# Antibody mutations against a Cro/Cl family transcriptional regulator

Target, a Cro/Cl family transcriptional regulator from Burkholderiales: MDLSNYLASKKITQASFAVRLGVSQGLVYQWLTGRRPIAIDKCVAIERVTDGEVGRRDLRPADWYLIWPELAGGATGESK

Starting antibody Fv, numbered sequentially along each chain: VH: QVQLVQSGPEVKKPGTSMKISCKASGFNFAEIETQWVRQARGQRLEWIGWINPDNDKTNYAQKFQERVTITRDMSTSTAYMELSSLRSEDTAVYYCAANTFIGEKSNYWGQGTLVTVSS VL: DIQMTQSPSSLSASVGDRVTITCRASQSLNMLFNWYQQKPGRAPKLLIYAADNLASGVPSRFSGSGSGTDFTLTISSLQPEDFATYYCQQDSPNSVTFGQGTKLEIK

Predicted structure:
Amino acid sequence: MDLSNYLASKKITQASFAVRLGVSQGLVYQWLTGRRPIAIDKCVAIERVTDGEVGRRDLRPADWYLIWPELAGGATGESK
Amino acid sequence: QVQLVQSGPEVKKPGTSMKISCKASGFNFAEIETQWVRQARGQRLEWIGWINPDNDKTNYAQKFQERVTITRDMSTSTAYMELSSLRSEDTAVYYCAANTFIGEKSNYWGQGTLVTVSS
Amino acid sequence: DIQMTQSPSSLSASVGDRVTITCRASQSLNMLFNWYQQKPGRAPKLLIYAADNLASGVPSRFSGSGSGTDFTLTISSLQPEDFATYYCQQDSPNSVTFGQGTKLEIK
């Protein structure tokens, strides 16, 4: 699920999520705007702290396959 | 602290272009999201667009898409906004604004630049 | 674009009054919602970010609430320096829109 829906469904504030990740509340706000890509190491950390409910594909929908090509094999048959 | 200083007021004729500078100081310019907003007399604030500090990609409000160019110069810590094909309804105060996210969300504004378009 | 409609357009109140300004979005927001104060001849000033977070240096008499489409700015005890126009703002990926403003006059 995307990060915005995760926070809403779990009733988690931006501030409390920031504490879980060791980042500023401002950075969580920036992530939620979707205007800048979330740093690769933060994508991994978010996936871990959300127990996989927010995945790296959800966090980088435009380019995850360039960063983590290994994830493509789990979704479709091998073509590349 | 971040300080944003804009270029001075301009008087322009219809059909010409204008370009406003916004110099940032007291902060790492690579960490500042610079946005542009305008306000005509007695009107609401109107978002124009922004430039992504990571890769210089821009996003513009649909109303301005064909006429606006936002750029920046890292060597001078300066953002620019150019608006072409000026009309009388483009008369407004133009603001640059910076968002920072290192701590809590913070927001800084330039002093504004009055651009008057008249024949 | 997401339309932001403020209510009321203007109001007059006395020092010490509790003031409430509302803003309605044309579609549900993800708490990417802010309030600004603007005094005549001045740049806007951020008051509230993410619906209910007080910006640095803003007096505690200001507070924000709401979610989805309906948001509220409250001034618990109005002061003379609170004469201004107040704007709500949504902050979505490809669009930023402001409300039409609420002019607060102090009697």
């Amino acid at each position: 699920m995307d990060l915005s829906n995760y926070l809403a469904s779990k009733k988690i504030t931006q501030a409390s999520f920031a504490v879980r990740l060791g980042v500023s509340q401002g950075l969580v706000y920036q992530w939620l705007t979707g205007r800048r890509p979330i740093a690769i190491d933060k994508c991994v950390a978010i996936e871990r702290v959300t127990d996989g409910e927010v995945g790296r594909r959800d966090l980088r929908p435009a380019d995850w396959y360039l960063i983590w090509p290994e994830l493509a094999g789990g979704a479709t048959g091998e073509s590349k | 602290q971040v300080q944003l200083v804009q270029s001075g007021p301009e008087v322009k004729k219809p059909g010409t272009s204008m370009k406003i500078s916004c110099k940032a100081s007291g902060f790492n310019f690579a960490e500042i999201e610079t946005q542009w907003v305008r306000q005509a007399r007695g009107q609401r604030l109107e978002w124009i667009g922004w430039i992504n500090p990571d890769n210089d990609k821009t996003n513009y409000a649909q109303k301005f898409q064909e006429r606006v160019t936002i750029t920046r110069d890292m060597s001078t810590s300066t953002a620019y906004m150019e608006l072409s094909s000026l009309r009388s309804e483009d008369t407004a105060v133009y603001y640059c604004a910076a968002n920072t996210f290192i701590g809590e969300k913070s927001n800084y504004w330039g002093q504004g630049t009055l651009v008057t378009v008249s024949s | 674009d997401i339309q932001m409609t403020q209510s009321p357009s203007s109001l007059s109140a006395s020092v010490g009054d509790r003031v409430t300004i509302t803003c309605r979005a044309s579609q549900s927001l993800n708490m990417l919602f802010n309030w600004y104060q603007q005094k005549p001849g001045r740049a806007p000033k951020l008051l509230i970010y993410a619906a209910d977070n007080l910006a640095s240096g803003v007096p505690s008499r200001f507070s924000g609430s709401g979610s989805g489409t309906d948001f509220t700015l409250t001034i618990s005890s109005l002061q003379p320096e609170d004469f201004a126009t107040y704007y709500c703002q949504q902050d979505s990926p490809n669009s930023v829109t402001f409300g039409q403003g609420t002019k607060l006059e102090i009697k």

All structures and outcomes here are computed predictions, and no binding has been measured.

## VH Ile102Glu + VL Tyr49Gly + VL Asp91Asn

How does this variant compare with the starting design, our first incumbent?

Result: It underperforms in silico, with no reliable pose. In the incumbent, VL Tyr49 hydrogen-bonds to target Gln25, and VL Asp91 in CDR3 forms a salt bridge with target Arg35. Losing the ring or the charge may be responsible.

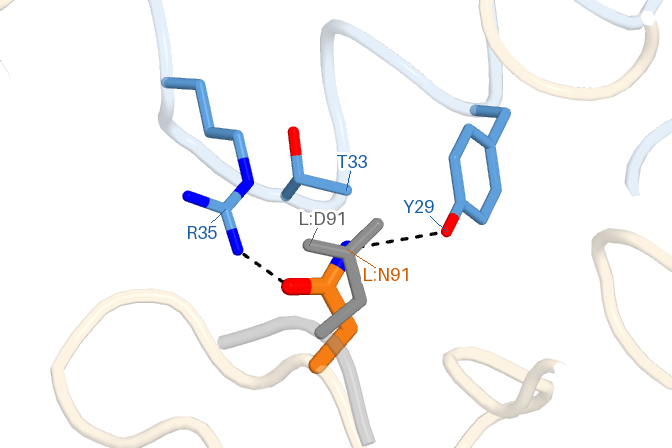
VL Asp91Asn near target Tyr29, Thr33 and Arg35, with the old side chain gray, the new one orange and the target blue. The close-ups each come from a single predicted structure, whose polar contacts are dashed; a bond that most other predictions lack is treated as absent in the text.

## VL Leu32Gly + VL Tyr49Asn + VL Asp91Glu

What happens with two smaller residues and a longer acid?

Result: The variant underperforms in silico and cannot be placed with confidence. VL Leu32 in CDR1 rests against target Tyr29, Leu32 and Thr33, hydrophobic packing that glycine probably cannot replace.

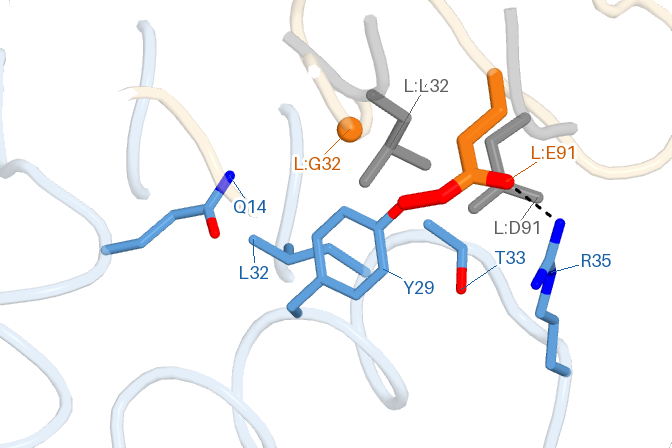
VL Asp91Glu and Leu32Gly near target Gln14, Tyr29, Leu32, Thr33 and Arg35.

## VL Met31Gln + VL Asn53Ser + VL Ser92Thr + VL Val96Ile

What do modest changes across the VL loops do?

Result: They outperform the incumbent in silico and are carried forward. VL Gln31 packs against target Gln14, which methionine only grazed, and VL Ser53 adds a hydrogen bond to target Gln25. These polar matches may outweigh losses that include the backbone bond from VL position 92 to target Arg35.

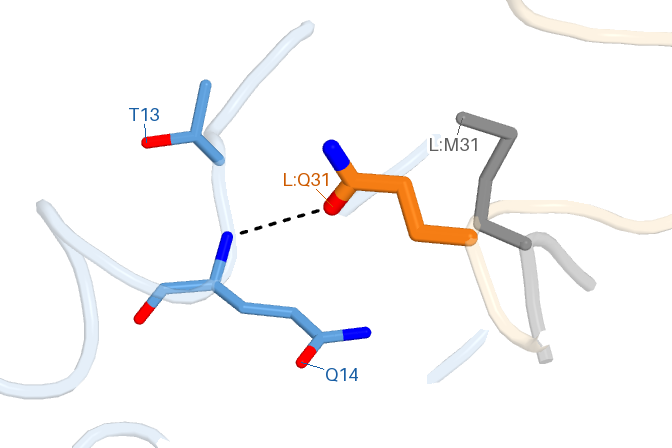
VL Met31Gln beside target Thr13 and Gln14.

## VH Asn52Asp + VH Gly103Arg + VL Tyr49Ile + VL Ser53Arg

How does a more charged variant fare?

Result: It underperforms heavily in silico, and its pose is uncertain. The incumbent's VH Gly103 backbone bonds to target Ser24, and VL Ser53 to target Gln25. Long arginines may crowd these close approaches.

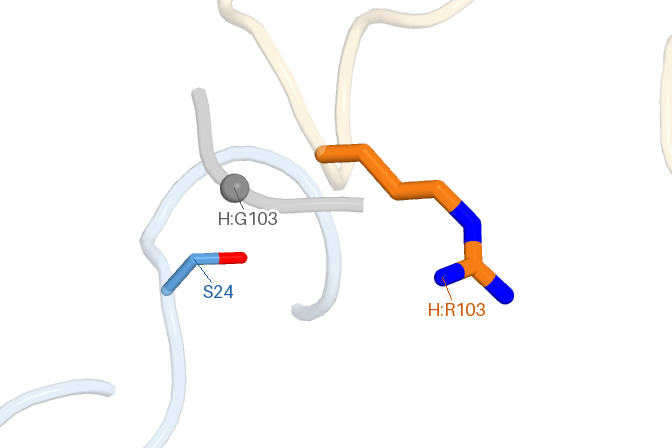
VH Gly103Arg near target Ser24, overlaid on the incumbent's pose.

## VH Asn52His + VH Pro53Lys + VH Gly103Asn + VL Ser53Gly

What follows from remodelling VH CDR2 alongside two other loops?

Result: The variant falls far behind in silico, without a dependable pose. In the incumbent, VH Asn52 bonds to the target Arg35 backbone and VH Pro53 lies against target Arg36. Lysine could bring repulsion to this basic loop.

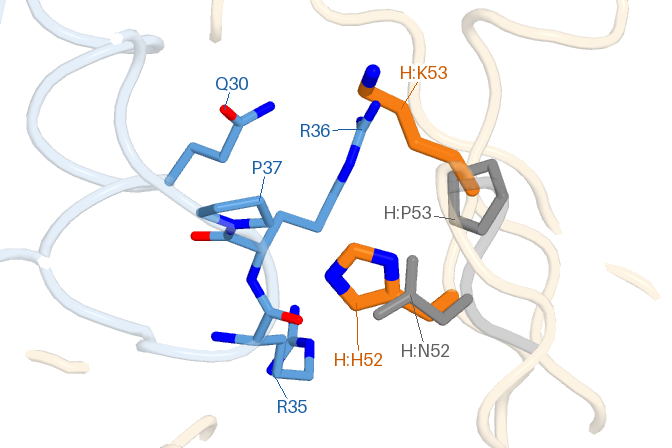
VH Pro53Lys and Asn52His near target Gln30, Arg35, Arg36 and Pro37, overlaid on the incumbent's pose.

## VH Gly103Pro + VH Lys105Leu

What does a stiffer, more hydrophobic VH CDR3 do?

Result: This variant outperforms in silico and becomes the incumbent. VH Leu105 keeps lysine's contact with target Tyr29 and adds target Gly26, while VH Pro103 gives up the backbone bond to target Ser24. Nonpolar packing or loop rigidity could explain the gain.

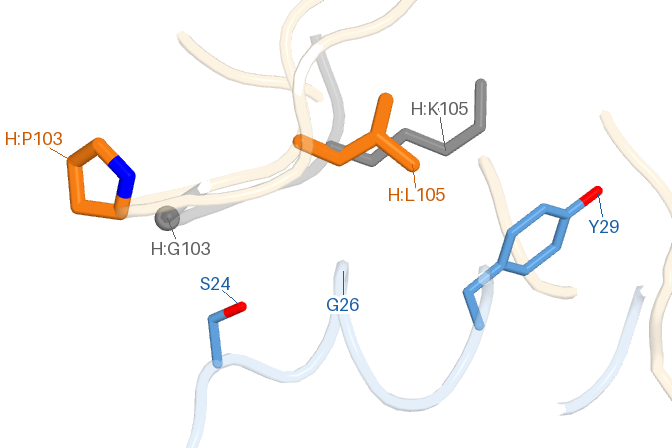
VH Lys105Leu and Gly103Pro near target Ser24, Gly26 and Tyr29.

## VH Trp50Ile + VH Phe101Met + VL Leu32Phe

Are these hydrophobic residues interchangeable?

Result: The swaps underperform badly in silico, leaving the pose unresolved. The incumbent sets VH Trp50 against target Arg35 and Arg36, and VH Phe101 against target Gly26 and Gln30. Their flat rings may matter, or phenylalanine may be too bulky at VL position 32.

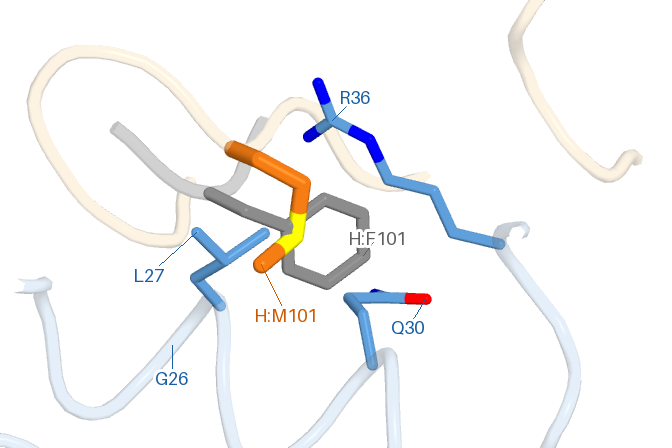
VH Phe101Met near target Gly26, Leu27, Gln30 and Arg36.

## VH Asn55Gly + VH Ile102Asp + VL Leu29Ile

What comes of changing residues with little or no target contact?

Result: The variant outperforms in silico and takes over as incumbent. None of the new residues touches the target consistently, so direct contacts do not explain the gain. Elsewhere, VH Glu33 shifts its packing from target Arg36 to Arg35.

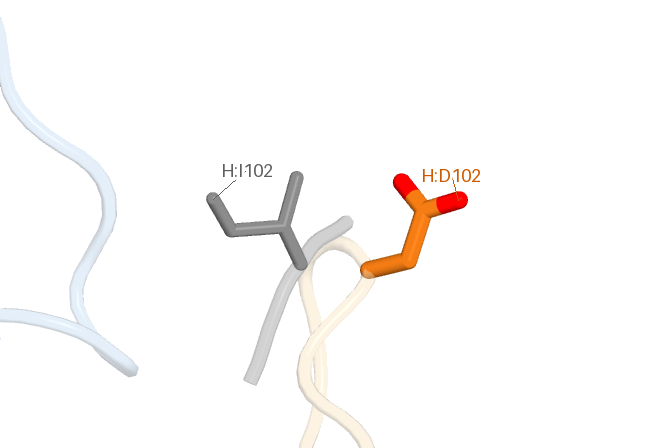
VH Ile102Asp, with the previous binder overlaid on the new pose and no target residue close enough to draw.

## VL Ser53Phe + VL Thr92Ile

What if two hydroxyl side chains become hydrophobic?

Result: In silico, the variant underperforms by a wide margin. VL Phe53 packs against target Ala15 and Gln25, the latter only brushed by serine, while VL Ile92 loses threonine's faint contact with target Thr33. The contacts offer no clear reason for so large a drop.

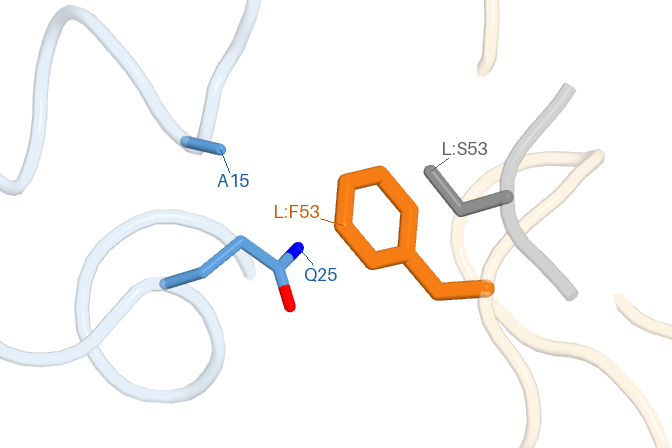
VL Ser53Phe beside target Ala15 and Gln25.

## VH Asn99Met + VL Leu32Pro + VL Tyr49Phe

How do these nonpolar replacements fare?

Result: They underperform severely in silico, yielding no trustworthy pose. Proline may distort VL CDR1 where VL Leu32 meets target Leu32, and VL Phe49 lacks the hydroxyl of the tyrosine lying against target Gln25.

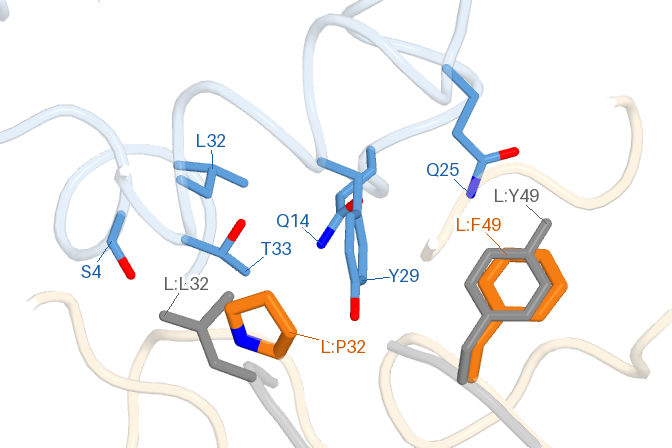
VL Leu32Pro and Tyr49Phe near target Ser4, Gln14, Gln25, Tyr29, Leu32 and Thr33, overlaid on the incumbent's pose.

## VH Pro53Arg + VL Ser53Arg + VL Pro93Ile + VL Ile96Leu

What happens when two prolines go and two arginines arrive?

Result: The variant trails far behind in silico, with its placement unclear. In the incumbent, VH Pro53 meets target Arg35 and Arg36, and VL Pro93 meets target Thr33. Charge repulsion and looser loops are both plausible causes.

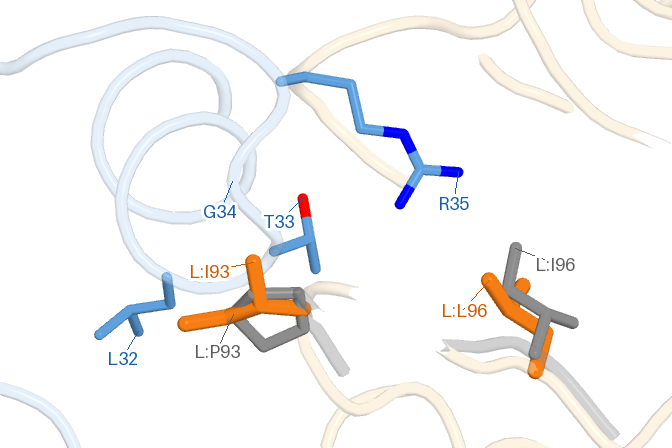
VL Pro93Ile and Ile96Leu near target Leu32, Thr33, Gly34 and Arg35, overlaid on the incumbent's pose.

## VH Phe101Ile + VL Leu32Ile + VL Asp91Leu

Do branched aliphatic residues suit these contact positions?

Result: Together they underperform sharply in silico, and no convincing pose emerges. Leucine cannot reproduce VL Asp91's hydrogen bond to target Tyr29 or salt bridge to target Arg35. The VH Phe101 ring, which covers target Gly26 and Tyr29, also goes.

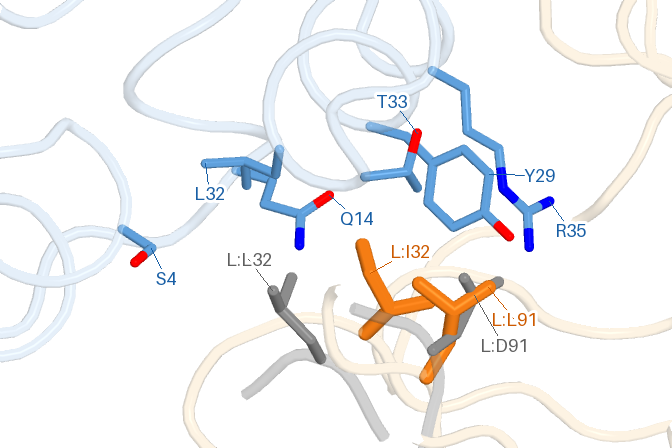
VL Leu32Ile and Asp91Leu near target Ser4, Gln14, Tyr29, Leu32, Thr33 and Arg35.

## VL Asp91Ser + VL Ile96Leu

Can a small hydroxyl stand in for the acid?

Result: The variant greatly underperforms in silico. VL Ser91 still bonds to target Tyr29, but a backbone hydrogen bond replaces the salt bridge to target Arg35. VL Leu96 packs against that arginine more than isolated grazing by isoleucine allowed. The missing charge is a likely cause, though leucine may contribute.

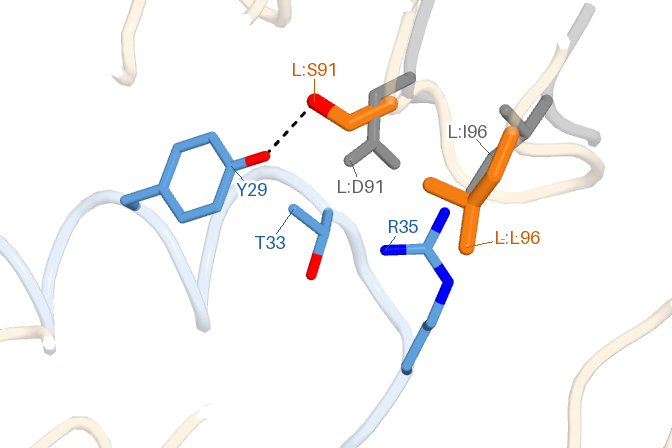
VL Asp91Ser and Ile96Leu near target Tyr29, Thr33 and Arg35.

## VH Glu33Lys + VH Asn52Asp + VH Asn99Leu + VL Asp91Asn

What does rearranging the charges do?

Result: It underperforms drastically in silico and leaves the pose in doubt. VH Glu33 and VL Asp91 both form salt bridges with target Arg35 in the incumbent. Reversing one charge and neutralizing the other probably costs more than VH Asp52 can repay.

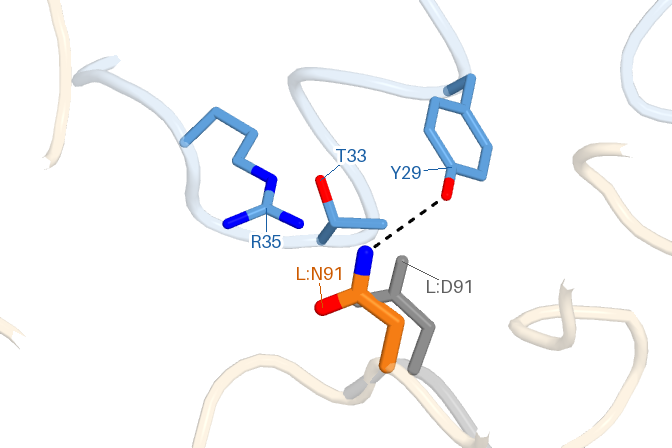
VL Asp91Asn beside target Tyr29, Thr33 and Arg35.

## VH Lys57Arg + VH Glu104Gly

How do a new base in VH CDR2 and a glycine in VH CDR3 fare?

Result: The pair outperforms in silico, giving a new incumbent. Where lysine only skimmed target Gly34, VH Arg57 hydrogen-bonds to the backbone of target Gly34 and Arg35, a job well suited to guanidinium. VH Pro103 gains backbone bonds to target Gln25 and Gly26, perhaps because the neighbouring glycine lets the loop settle.

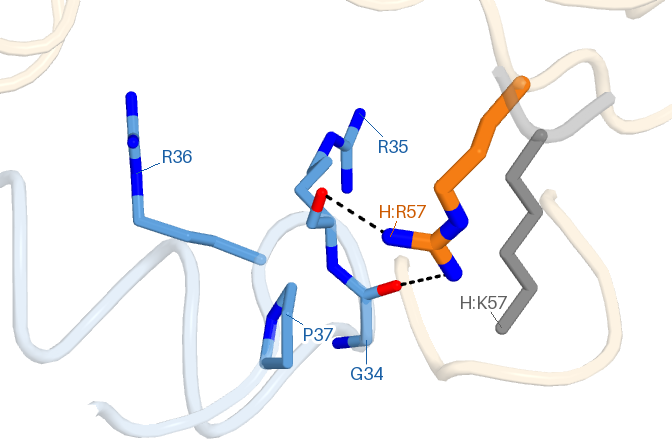
VH Lys57Arg near target Gly34, Arg35, Arg36 and Pro37.

## VL Tyr49His + VL Asp91Asn

What do a smaller ring and a neutral amide do?

Result: They underperform the incumbent in silico. VL His49 only brushes target Gln25, whereas tyrosine packs against both it and target Tyr29. VL Asn91 hydrogen-bonds to target Tyr29 and Arg35 but forms no salt bridge. The new VH Pro103 backbone bonds also disappear, and either mutation could be responsible.

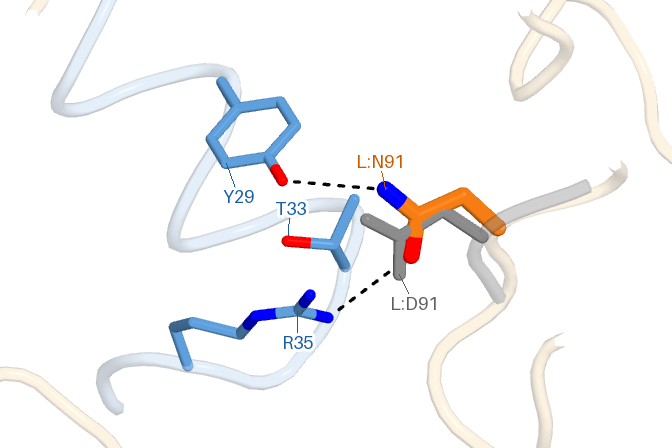
VL Asp91Asn next to target Tyr29, Thr33 and Arg35.

## The resulting design

The best design is the VH Lys57Arg + VH Glu104Gly variant, which carries all the earlier retained mutations. It far outperforms the start in silico, and its interface is predicted with confidence.

Final sequence: VH: QVQLVQSGPEVKKPGTSMKISCKASGFNFAEIETQWVRQARGQRLEWIGWINPDGDRTNYAQKFQERVTITRDMSTSTAYMELSSLRSEDTAVYYCAANTFDPGLSNYWGQGTLVTVSS VL: DIQMTQSPSSLSASVGDRVTITCRASQSINQLFNWYQQKPGRAPKLLIYAADSLASGVPSRFSGSGSGTDFTLTISSLQPEDFATYYCQQDTPNSITFGQGTKLEIK

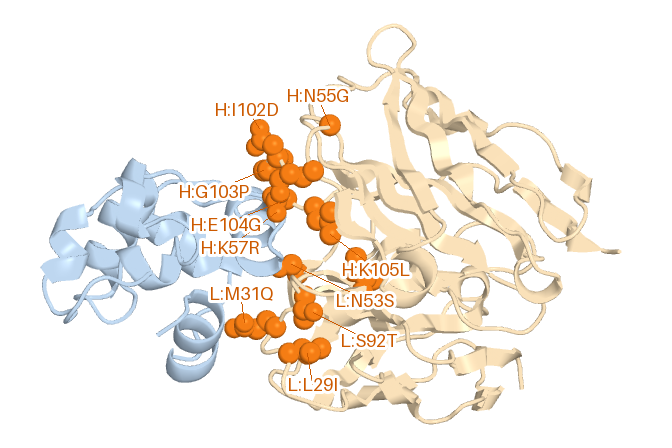
The final complex, with the target pale blue, the binder pale orange and side chains that differ from the start as orange spheres.

## What this target wants from a binder

Every variant combines mutations, so preferences at single positions are inferences.

Around target Arg35, the predictions favor acids at VH Glu33 and VL Asp91, the aromatic face of VH Trp50, and VH Arg57 as a donor to the nearby backbone.

Along the target helix from Gln25 to Thr33, they favor rings at VH Phe101 and VL Tyr49, leucines at VH position 105 and VL position 32, and compact prolines at VH position 103 and VL position 93. Target Tyr29 takes hydrogen bonds from VL Asn34 and Asp91. Polar VL Asn30, Gln31 and Ser53 suit the edges, near target Ser4, Ile12 and Gln25 respectively.

The predictions argue against replacing VL Asp91, Tyr49 or Leu32, since every variant that does so underperforms. They also discourage bulky residues at VL position 53 and positive charge at VH positions 33 and 53, facing the target's arginines.